The target is an AlpA family transcriptional regulator from Pseudomonadota.

Target sequence: MIEDRYIRIKELAVMLSIGKSTIYRLVQENKFPKQIKLTERTAVWRLSVINAWVTEKENIQTVRNPQL

Starting minibinder sequence: LRPGRRRIRREIAEDPELAEALASTPDLSGVIDAADSVLREEPDDREAVIYGHMIVGIDLRRRGVRSERVRRRLIRIAIRELKRRRRARRAAQ

A model of the two together, with the target as the first chain:
Amino acid sequence: MIEDRYIRIKELAVMLSIGKSTIYRLVQENKFPKQIKLTERTAVWRLSVINAWVTEKENIQTVRNPQL
Amino acid sequence: LRPGRRRIRREIAEDPELAEALASTPDLSGVIDAADSVLREEPDDREAVIYGHMIVGIDLRRRGVRSERVRRRLIRIAIRELKRRRRARRAAQ
């Protein structure tokens, strides 16, 4: 089984090599999966949700450009 | 071989952890190609680079690249190539 876990913003930013404010901006613009607010000060993502989001991006481009 | 390409290959080979990661990551060019395909439709270079970091980072993790240091270096290589491809496409227009 693929182990799933929660990732806080600091770890996610390091994992993806992008800034924390950039991640939040993309969420606000609906360009990245929304966080889960565990508390008013703690936001996390599920790793499986992030993985699925990347897969959907890759599949959408394949379907949209099937012929060239 | 041209001197620039040979020098780059030697630089990679002189880093045992990076060389091992490349050997155990059988298709880095496939990771780059997949990201480039997604990003070709994004007209904003800054957005394309941001998405590139996310896509390449997740794909490398899926392929078993668990070392953060190695993954960060592979991402840097991939992003540099993605930027080069986008520049080349604009120059050809």

Every structure and outcome here is a computer prediction, and none has been tested in the lab.

## Variant 1: I75V

Problem: The starting design is the current lead. What happens when I75V shortens a side chain in its fifth helix?

Solution: Predicted affinity is lower. Binder Ile75 only grazes target Met15 and Ser17, yet with valine the binder cannot be placed reliably on the target. Such light contacts do not explain the loss.

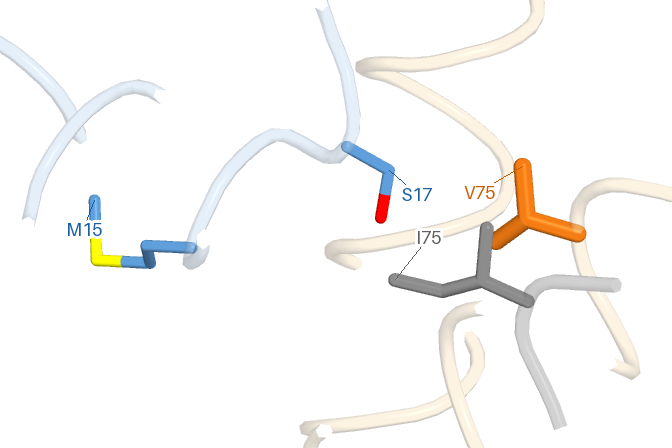
I75V, with the old side chain in gray, the new one in orange, and target Met15 and Ser17 in blue. Throughout, dashed lines are the polar contacts of just the one model drawn; only those that persist from model to model count as bonds in the text.

## Variant 2: E14A

Problem: Does it matter if E14A removes a negative charge from the binder's first helix?

Solution: The change is predicted to be neutral. Neither glutamate nor alanine keeps steady contact with the target, which probably explains the indifference. The current lead keeps Glu14.

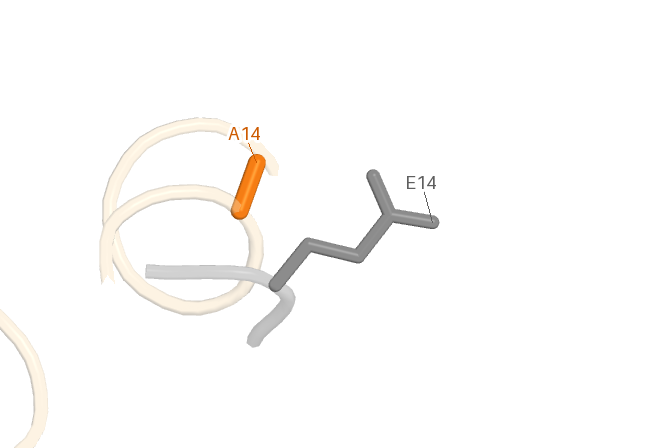
E14A, with no target residue near enough to draw.

## Variant 3: T25V and H53A

Problem: What comes of pairing T25V, in a binder loop, with H53A in the fourth helix?

Solution: The pair is predicted to be harmful and leaves the binder's placement uncertain. Binder Thr25 has no lasting target contact, while His53 rests against target Ser17 and Ile18. Losing the histidine ring is the likelier cause, though this variant cannot separate the changes.

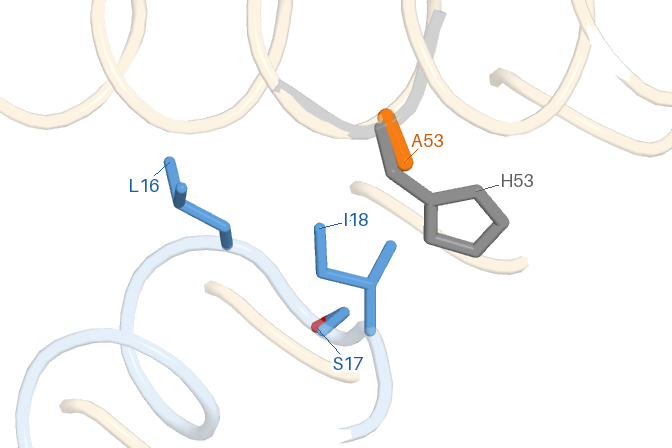
H53A beside target Leu16, Ser17 and Ile18.

## Variant 4: S37T, M54W and R62E

Problem: How does the binder take S37T in its third helix, with M54W and R62E in its fourth?

Solution: The combination is computed to be unfavorable, and no dependable complex emerges. Binder Ser37 merely brushes target Gln61, but Met54 nestles among target Leu16, Ile18, Leu26, Phe32 and Trp53, where a rigid tryptophan may be too bulky. Binder Arg62 forms a salt bridge with target Glu58, which glutamate could turn into repulsion. Either effect could contribute.

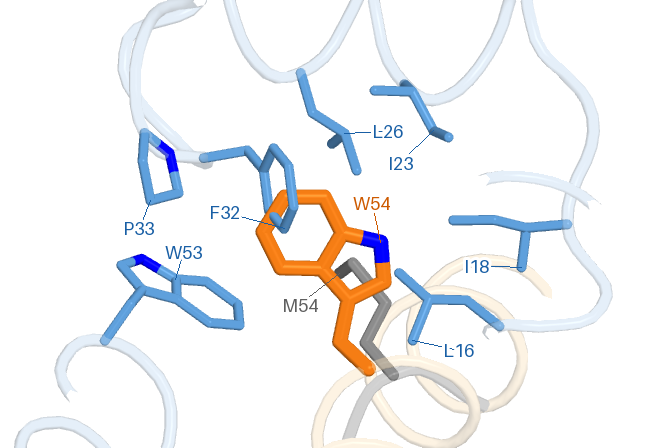
M54W, laid onto the earlier design's pose, among target Leu16, Ile18, Ile23, Leu26, Phe32, Pro33 and Trp53.

## Variant 5: M54Q, I58A and R72D

Problem: What if M54Q and I58A in the fourth helix accompany R72D in the fifth?

Solution: Predicted affinity drops, and the bound position becomes unclear. Glutamine brings a polar amide to the oily surroundings of binder Met54. Alanine removes most of binder Ile58, which lies against target Leu16, Ile50, Asn51 and Val54. Binder Arg72 only skims target Ser17, so lost hydrophobic packing is a plausible explanation, although no change is isolated.

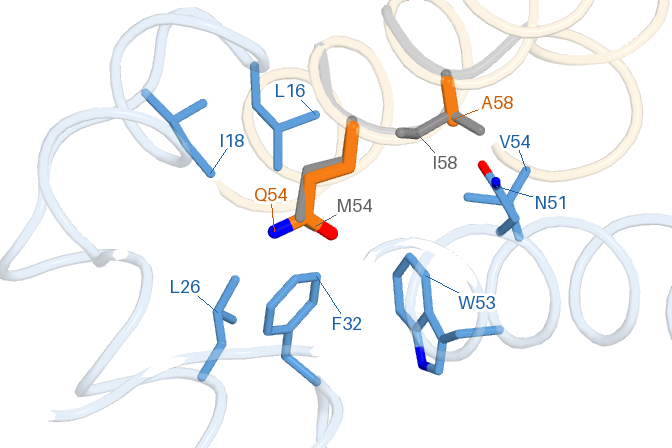
M54Q and I58A, overlaid on the earlier design's pose, with target Leu16, Ile18, Leu26, Phe32, Asn51, Trp53 and Val54.

## Variant 6: I50L

Problem: I50L moves a side-chain branch in the fourth helix without altering size. What is the effect?

Solution: The change is predicted to be deleterious. Binder Ile50 sits against target Ile18 and Thr22, whereas the leucine variant finds no convincing placement. Both residues are hydrophobic, so shape may matter in this particular design, but the contacts do not show how.

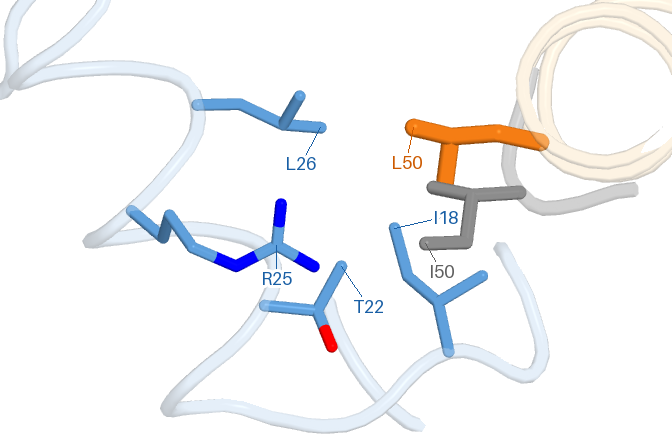
I50L near target Ile18, Thr22, Arg25 and Leu26.

## Variant 7: V38N and R62I

Problem: V38N adds polarity to the third helix, and R62I removes a charge from the fourth. How do they fare together?

Solution: They are computed to be unfavorable, with no trustworthy bound structure. Binder Val38 leans on target Lys57, Glu58 and Gln61, whose carbon stems may suit valine better than asparagine. Isoleucine cannot reproduce binder Arg62's salt bridge or its hydrogen bonds to target Thr55 and the Asn51 backbone. Which change matters is unresolved.

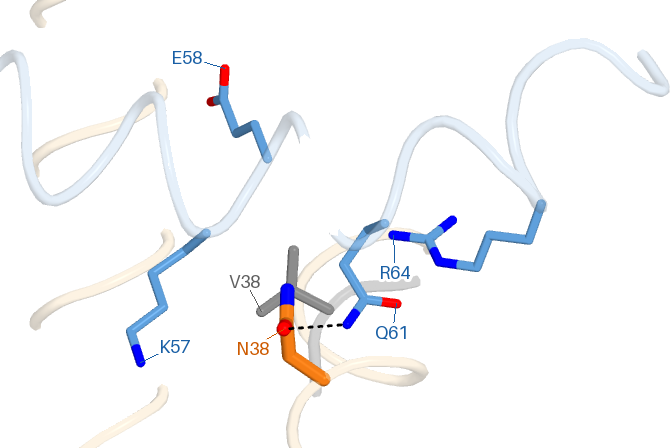
V38N alongside target Lys57, Glu58, Gln61 and Arg64.

## Variant 8: R61Y

Problem: What does R61Y do by exchanging a positive charge for an aromatic ring in the fourth helix?

Solution: Predicted affinity is much higher, and this variant becomes the current lead. Binder Arg61 touches target Met15 but sits close to the similarly charged target Arg5. Tyrosine keeps the Met15 contact, reaches target Leu47 and hydrogen bonds to Arg5, apparently replacing repulsion with attraction. Elsewhere, binder Arg62 settles against target Asn51, and binder Arg71 gains packing and a backbone hydrogen bond with target Met15.

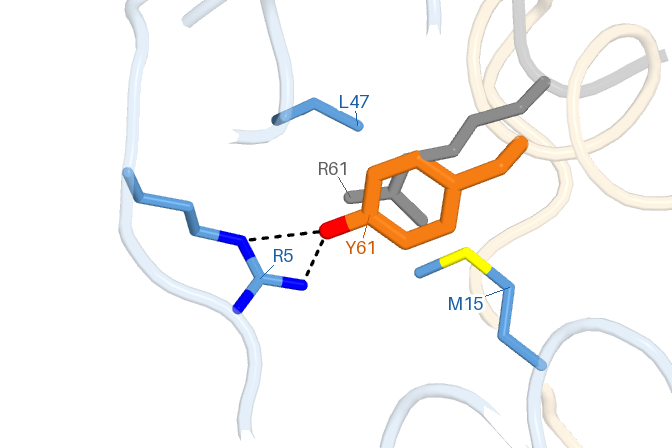
R61Y with target Arg5, Met15 and Leu47.

## Variant 9: Y51I

Problem: How does Y51I, which trades a ring for a smaller branched side chain in the fourth helix, affect the design?

Solution: It is predicted to be harmful. In the current lead, binder Tyr51 rests on target Trp53, while isoleucine holds no steady contact, probably for lack of reach. A new contact between binder Ile50 and target Leu26 does not make up the difference.

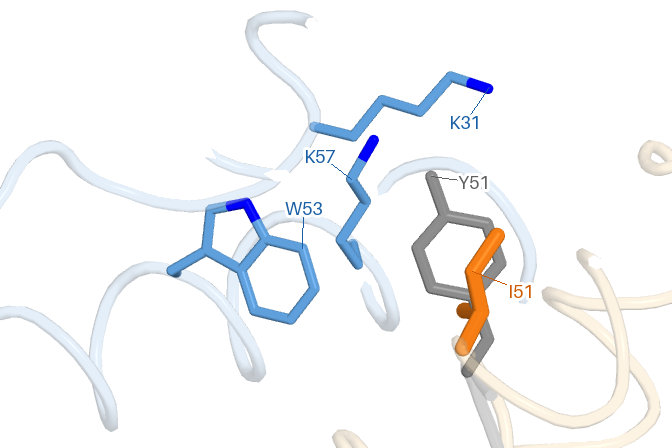
Y51I near target Lys31, Trp53 and Lys57.

## Variant 10: E41D, I55V and Y61T

Problem: What follows when E41D in the third helix joins I55V and Y61T in the fourth?

Solution: Predicted affinity is lower. Binder Asp41 loses glutamate's contact with target Gln61, while position 55 still just grazes target Val54 and Glu58. Binder Thr61 touches target Leu47 but gives up Met15 and the hydrogen bond to Arg5. Binder Met54 also slips away from target Leu16 and Ile18. Losing tyrosine is a reasonable suspect, though the other changes may contribute.

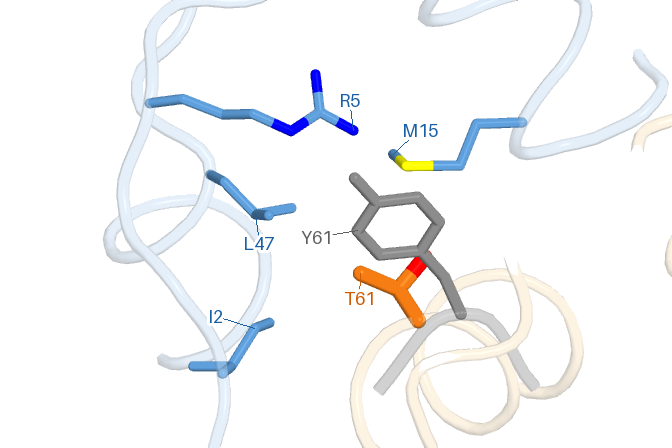
Y61T with target Ile2, Arg5, Met15 and Leu47.

## Variant 11: E47Q and R71Q

Problem: E47Q and R71Q replace charges with neutral amides in the fourth and fifth helices. What is the result?

Solution: The pair is predicted to be beneficial, and both changes enter the current lead. Binder Gln47 gives up a salt bridge with target Arg25, while binder Gln71 preserves the hydrogen bond to the target's Met15 backbone but loses its packing there.

Other contacts shift: binder Ile50 gains target Leu26 and binder Ile75 gains target Leu16, while binder Val38 loses target Lys57 and binder Met54 loses target Leu16 and Ile18. This mixed exchange does not clearly explain the gain, and neither change can take sole credit.

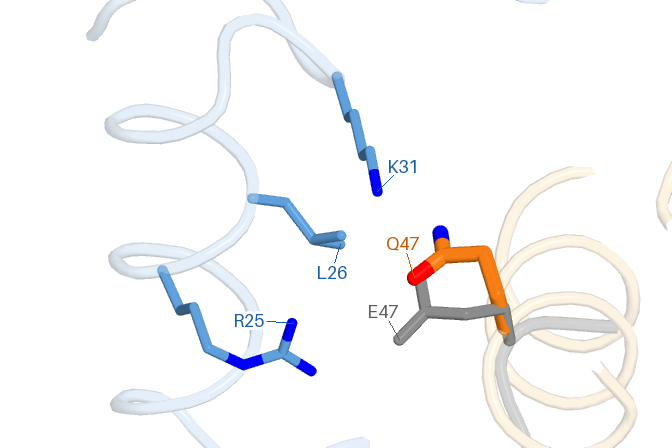
E47Q beside target Arg25, Leu26 and Lys31.

## Variant 12: V38I, E41R and M54K

Problem: What about V38I and E41R in the third helix, together with M54K in the fourth?

Solution: The set is computed to be strongly unfavorable, and the binder has no reliable placement. In the current lead, binder Val38 meets target Glu58, binder Glu41 brushes target Gln61, and binder Met54 fits against target Leu26, Phe32 and Trp53. Burying lysine's charge in that hydrophobic patch is probably costly, although M54K is not tested alone.

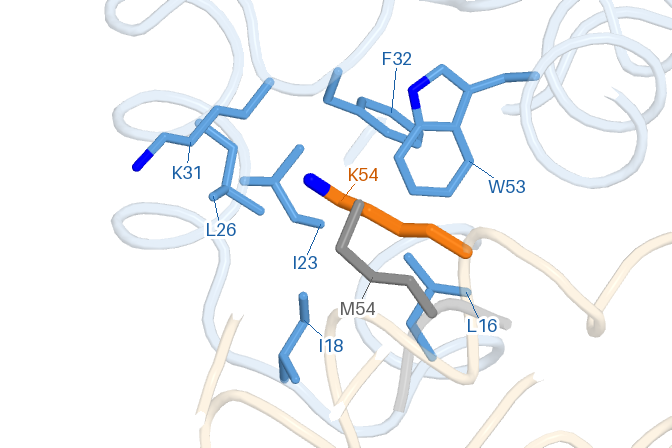
M54K, superimposed on the earlier design's pose, among target Leu16, Ile18, Ile23, Leu26, Lys31, Phe32 and Trp53.

## Variant 13: Y51E

Problem: How does the design respond when Y51E puts an acid in place of a fourth-helix aromatic residue?

Solution: Predicted affinity is far lower. Like tyrosine, binder Glu51 contacts target Trp53 and Lys57, and it even adds a salt bridge to the lysine. However, binder His53 loses its hydrogen bond to the target's Ser17 backbone, and binder Ile58 loses target Trp53. A ring may suit the neighboring tryptophan much better than a carboxylate, which is costly to pull out of water.

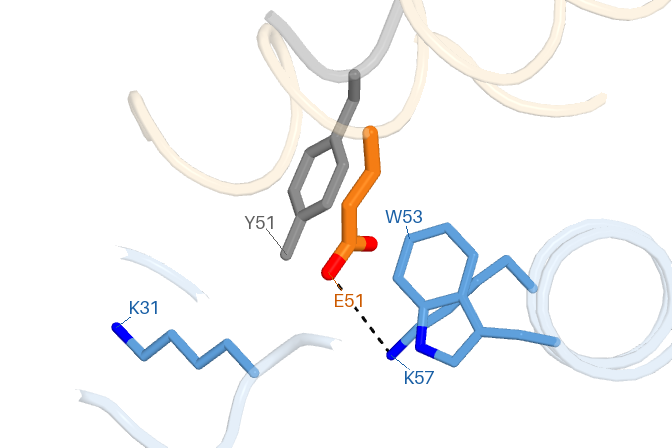
Y51E with target Lys31, Trp53 and Lys57.

## Variant 14: H53G

Problem: What happens when H53G introduces glycine into the fourth helix?

Solution: The change is predicted to be highly deleterious. Binder His53 lies along target Leu16, Ser17 and Ile18 and hydrogen bonds to the Ser17 backbone. With glycine, no credible complex is found. Removing the side chain likely costs that fit, and glycine may also loosen the helix. The earlier variant containing H53A points the same way.

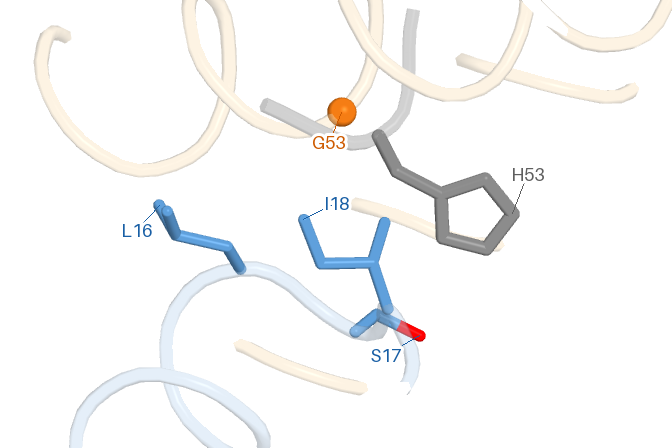
H53G next to target Leu16, Ser17 and Ile18.

## Variant 15: A35V

Problem: Does the extra bulk of A35V in the third helix make a difference?

Solution: It is computed to be unfavorable, although neither residue steadily touches the target. Elsewhere, binder Gln47 gains a hydrogen bond to target Lys31 and binder Ile55 meets target Val54, while binder Ile58 loses target Trp53. These shifts offer no clear explanation, though valine's weaker preference for helices may play a part.

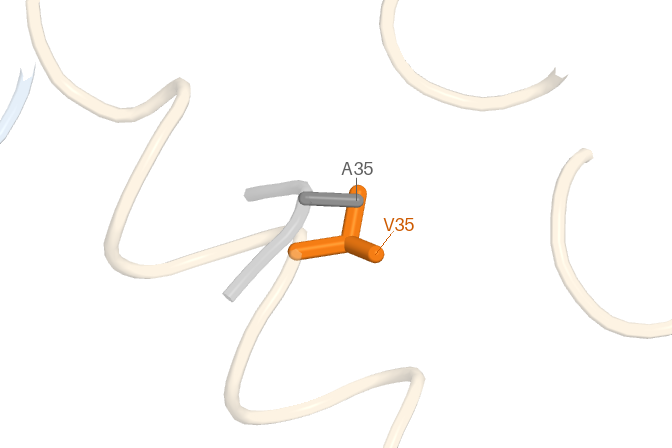
A35V, with no target residue close enough to show.

## Variant 16: Q47R and I50V

Problem: Q47R adds a positive charge to the fourth helix, and I50V shortens a nearby side chain. Where does that leave the design?

Solution: Predicted affinity falls. Binder Arg47 makes a salt bridge with target Glu29, where glutamine has only glancing contacts, and binder Val50 retains target Thr22 and Leu26. Binder Ile58 trades target Trp53 for Asn51. The contacts do not readily account for the loss, but again a new salt bridge is no guarantee of improvement.

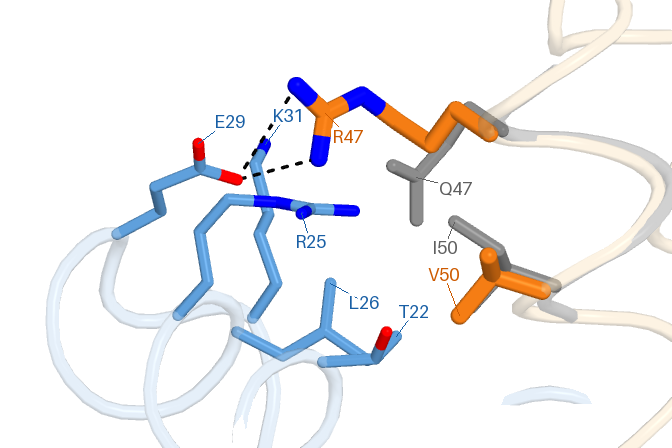
I50V and Q47R with target Thr22, Arg25, Leu26, Glu29 and Lys31.

## Variant 17: R62M

Problem: What is the effect of R62M, which puts a flexible, uncharged side chain in the fourth helix?

Solution: The change is predicted to be helpful and joins the current lead. Binder Arg62 touches target Asn51 and hydrogen bonds to Thr55. Methionine gives up that bond, keeps Asn51 and reaches target Leu47, suggesting that nonpolar packing serves this spot well. Binder Ala34 and Val38 also gain contacts with target Glu58 and Lys57, respectively. The earlier R62I has a different shape and comes with V38N, so it does not contradict this reading.

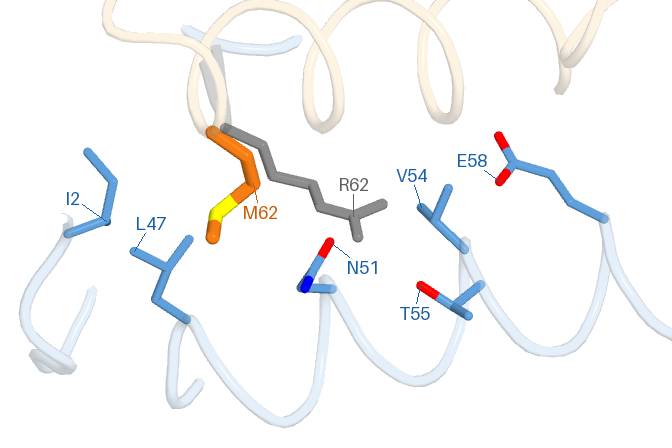
R62M among target Ile2, Leu47, Asn51, Val54, Thr55 and Glu58.

## Variant 18: E11R, I50L and I58V

Problem: How does E11R in the first helix combine with I50L and I58V in the fourth?

Solution: Predicted affinity is higher, and all three changes pass into the current lead. Binder position 11 has no steady target contact either way. Binder Leu50 keeps target Thr22 and exchanges Leu26 for Ile18, while binder Val58 loses target Leu16 but holds Ile50, Asn51 and Val54. Binder Tyr61 adds a hydrogen bond to target Glu11, and binder Ser37 and Gln47 settle against target Gln61 and Lys31, respectively.

No single change can be credited. Since I50L alone is predicted to harm the starting design, its effect may depend on its surroundings, or its companions may outweigh it.

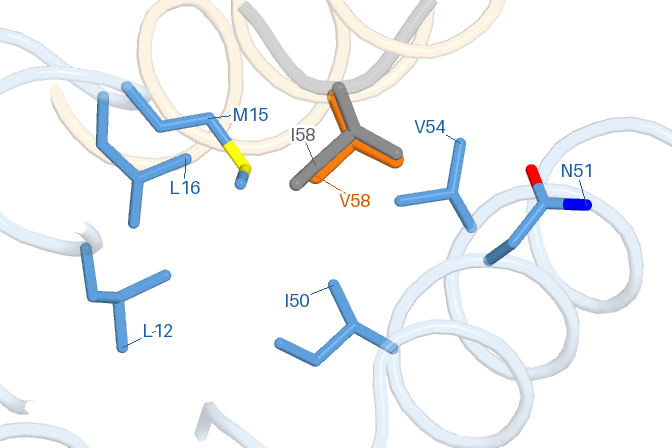
I58V with target Leu12, Met15, Leu16, Ile50, Asn51 and Val54.

## Variant 19: V38W

Problem: What does V38W do by placing a large aromatic ring on the third helix?

Solution: It is predicted to be deleterious, so valine stays. Binder Val38 lies against target Lys57 and Glu58. Tryptophan keeps Lys57, hydrogen bonds to its backbone and trades Glu58 for target Gln61. Meanwhile, binder Ser37 loses target Gln61, and binder Tyr51 shifts from target Lys57 to Lys31. The ring may be making its contacts at its neighbors' expense.

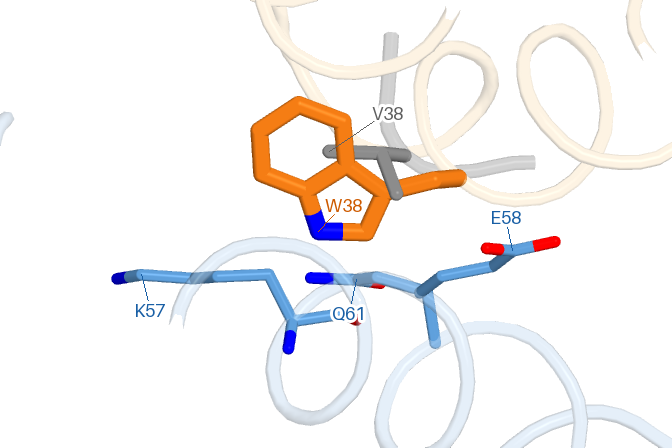
V38W beside target Lys57, Glu58 and Gln61.

## What this target wants from a binder

The best design overall carries E11R, E47Q, I50L, I58V, R61Y, R62M and R71Q. Its predicted affinity is far higher than the starting design's, and its interface is modelled with confidence.

Final sequence: LRPGRRRIRRRIAEDPELAEALASTPDLSGVIDAADSVLREEPDDRQAVLYGHMIVGVDLYMRGVRSERVQRRLIRIAIRELKRRRRARRAAQ

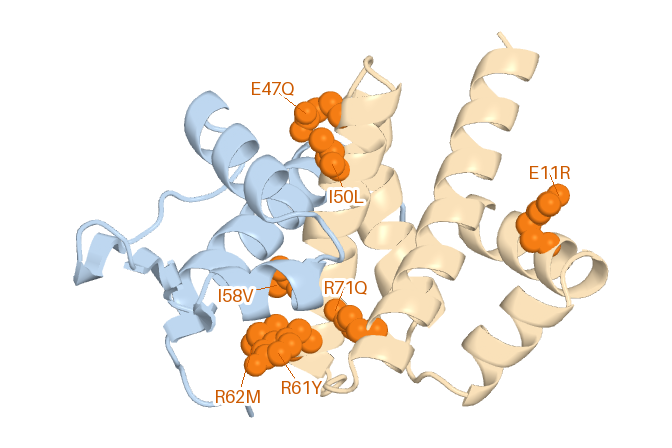
The whole final complex, with the target in pale blue, the binder in pale orange, and side chains that differ from the start as orange spheres.

The predictions favor a largely hydrophobic interface carried by the binder's fourth helix. At its center, flexible binder Met54 fits against target Leu26, Phe32 and Trp53. Aliphatic residues flank it, with binder position 50 on target Ile18 and Thr22, and binder position 58 on target Ile50, Asn51 and Val54. Rings are favored nearby: binder Tyr51 against target Trp53 and Lys57, and binder His53 hydrogen bonding to the target backbone at Leu16 and Ser17.

The clearest predicted gains come from replacing arginines. Binder position 61 favors tyrosine, which covers target Met15 and Leu47 while hydrogen bonding to Arg5 and Glu11. Binder position 62 favors methionine against target Ile2, Leu47 and Asn51. On the neighboring helices, the predictions support a compact binder Val38, a small Ala35 and a full-sized Ile75, with Gln71 bonding to the target's Met15 backbone.

They argue against a positive charge beside target Arg5, removing the rings at binder positions 51 and 53, and a bulky ring at 38. Polar, charged or oversized residues at binder position 54 also look unfavorable, though that evidence comes only from combined changes. Added salt bridges do not rescue the variants that gain them, so the predictions favor securing close nonpolar packing and well-placed hydrogen bonds first.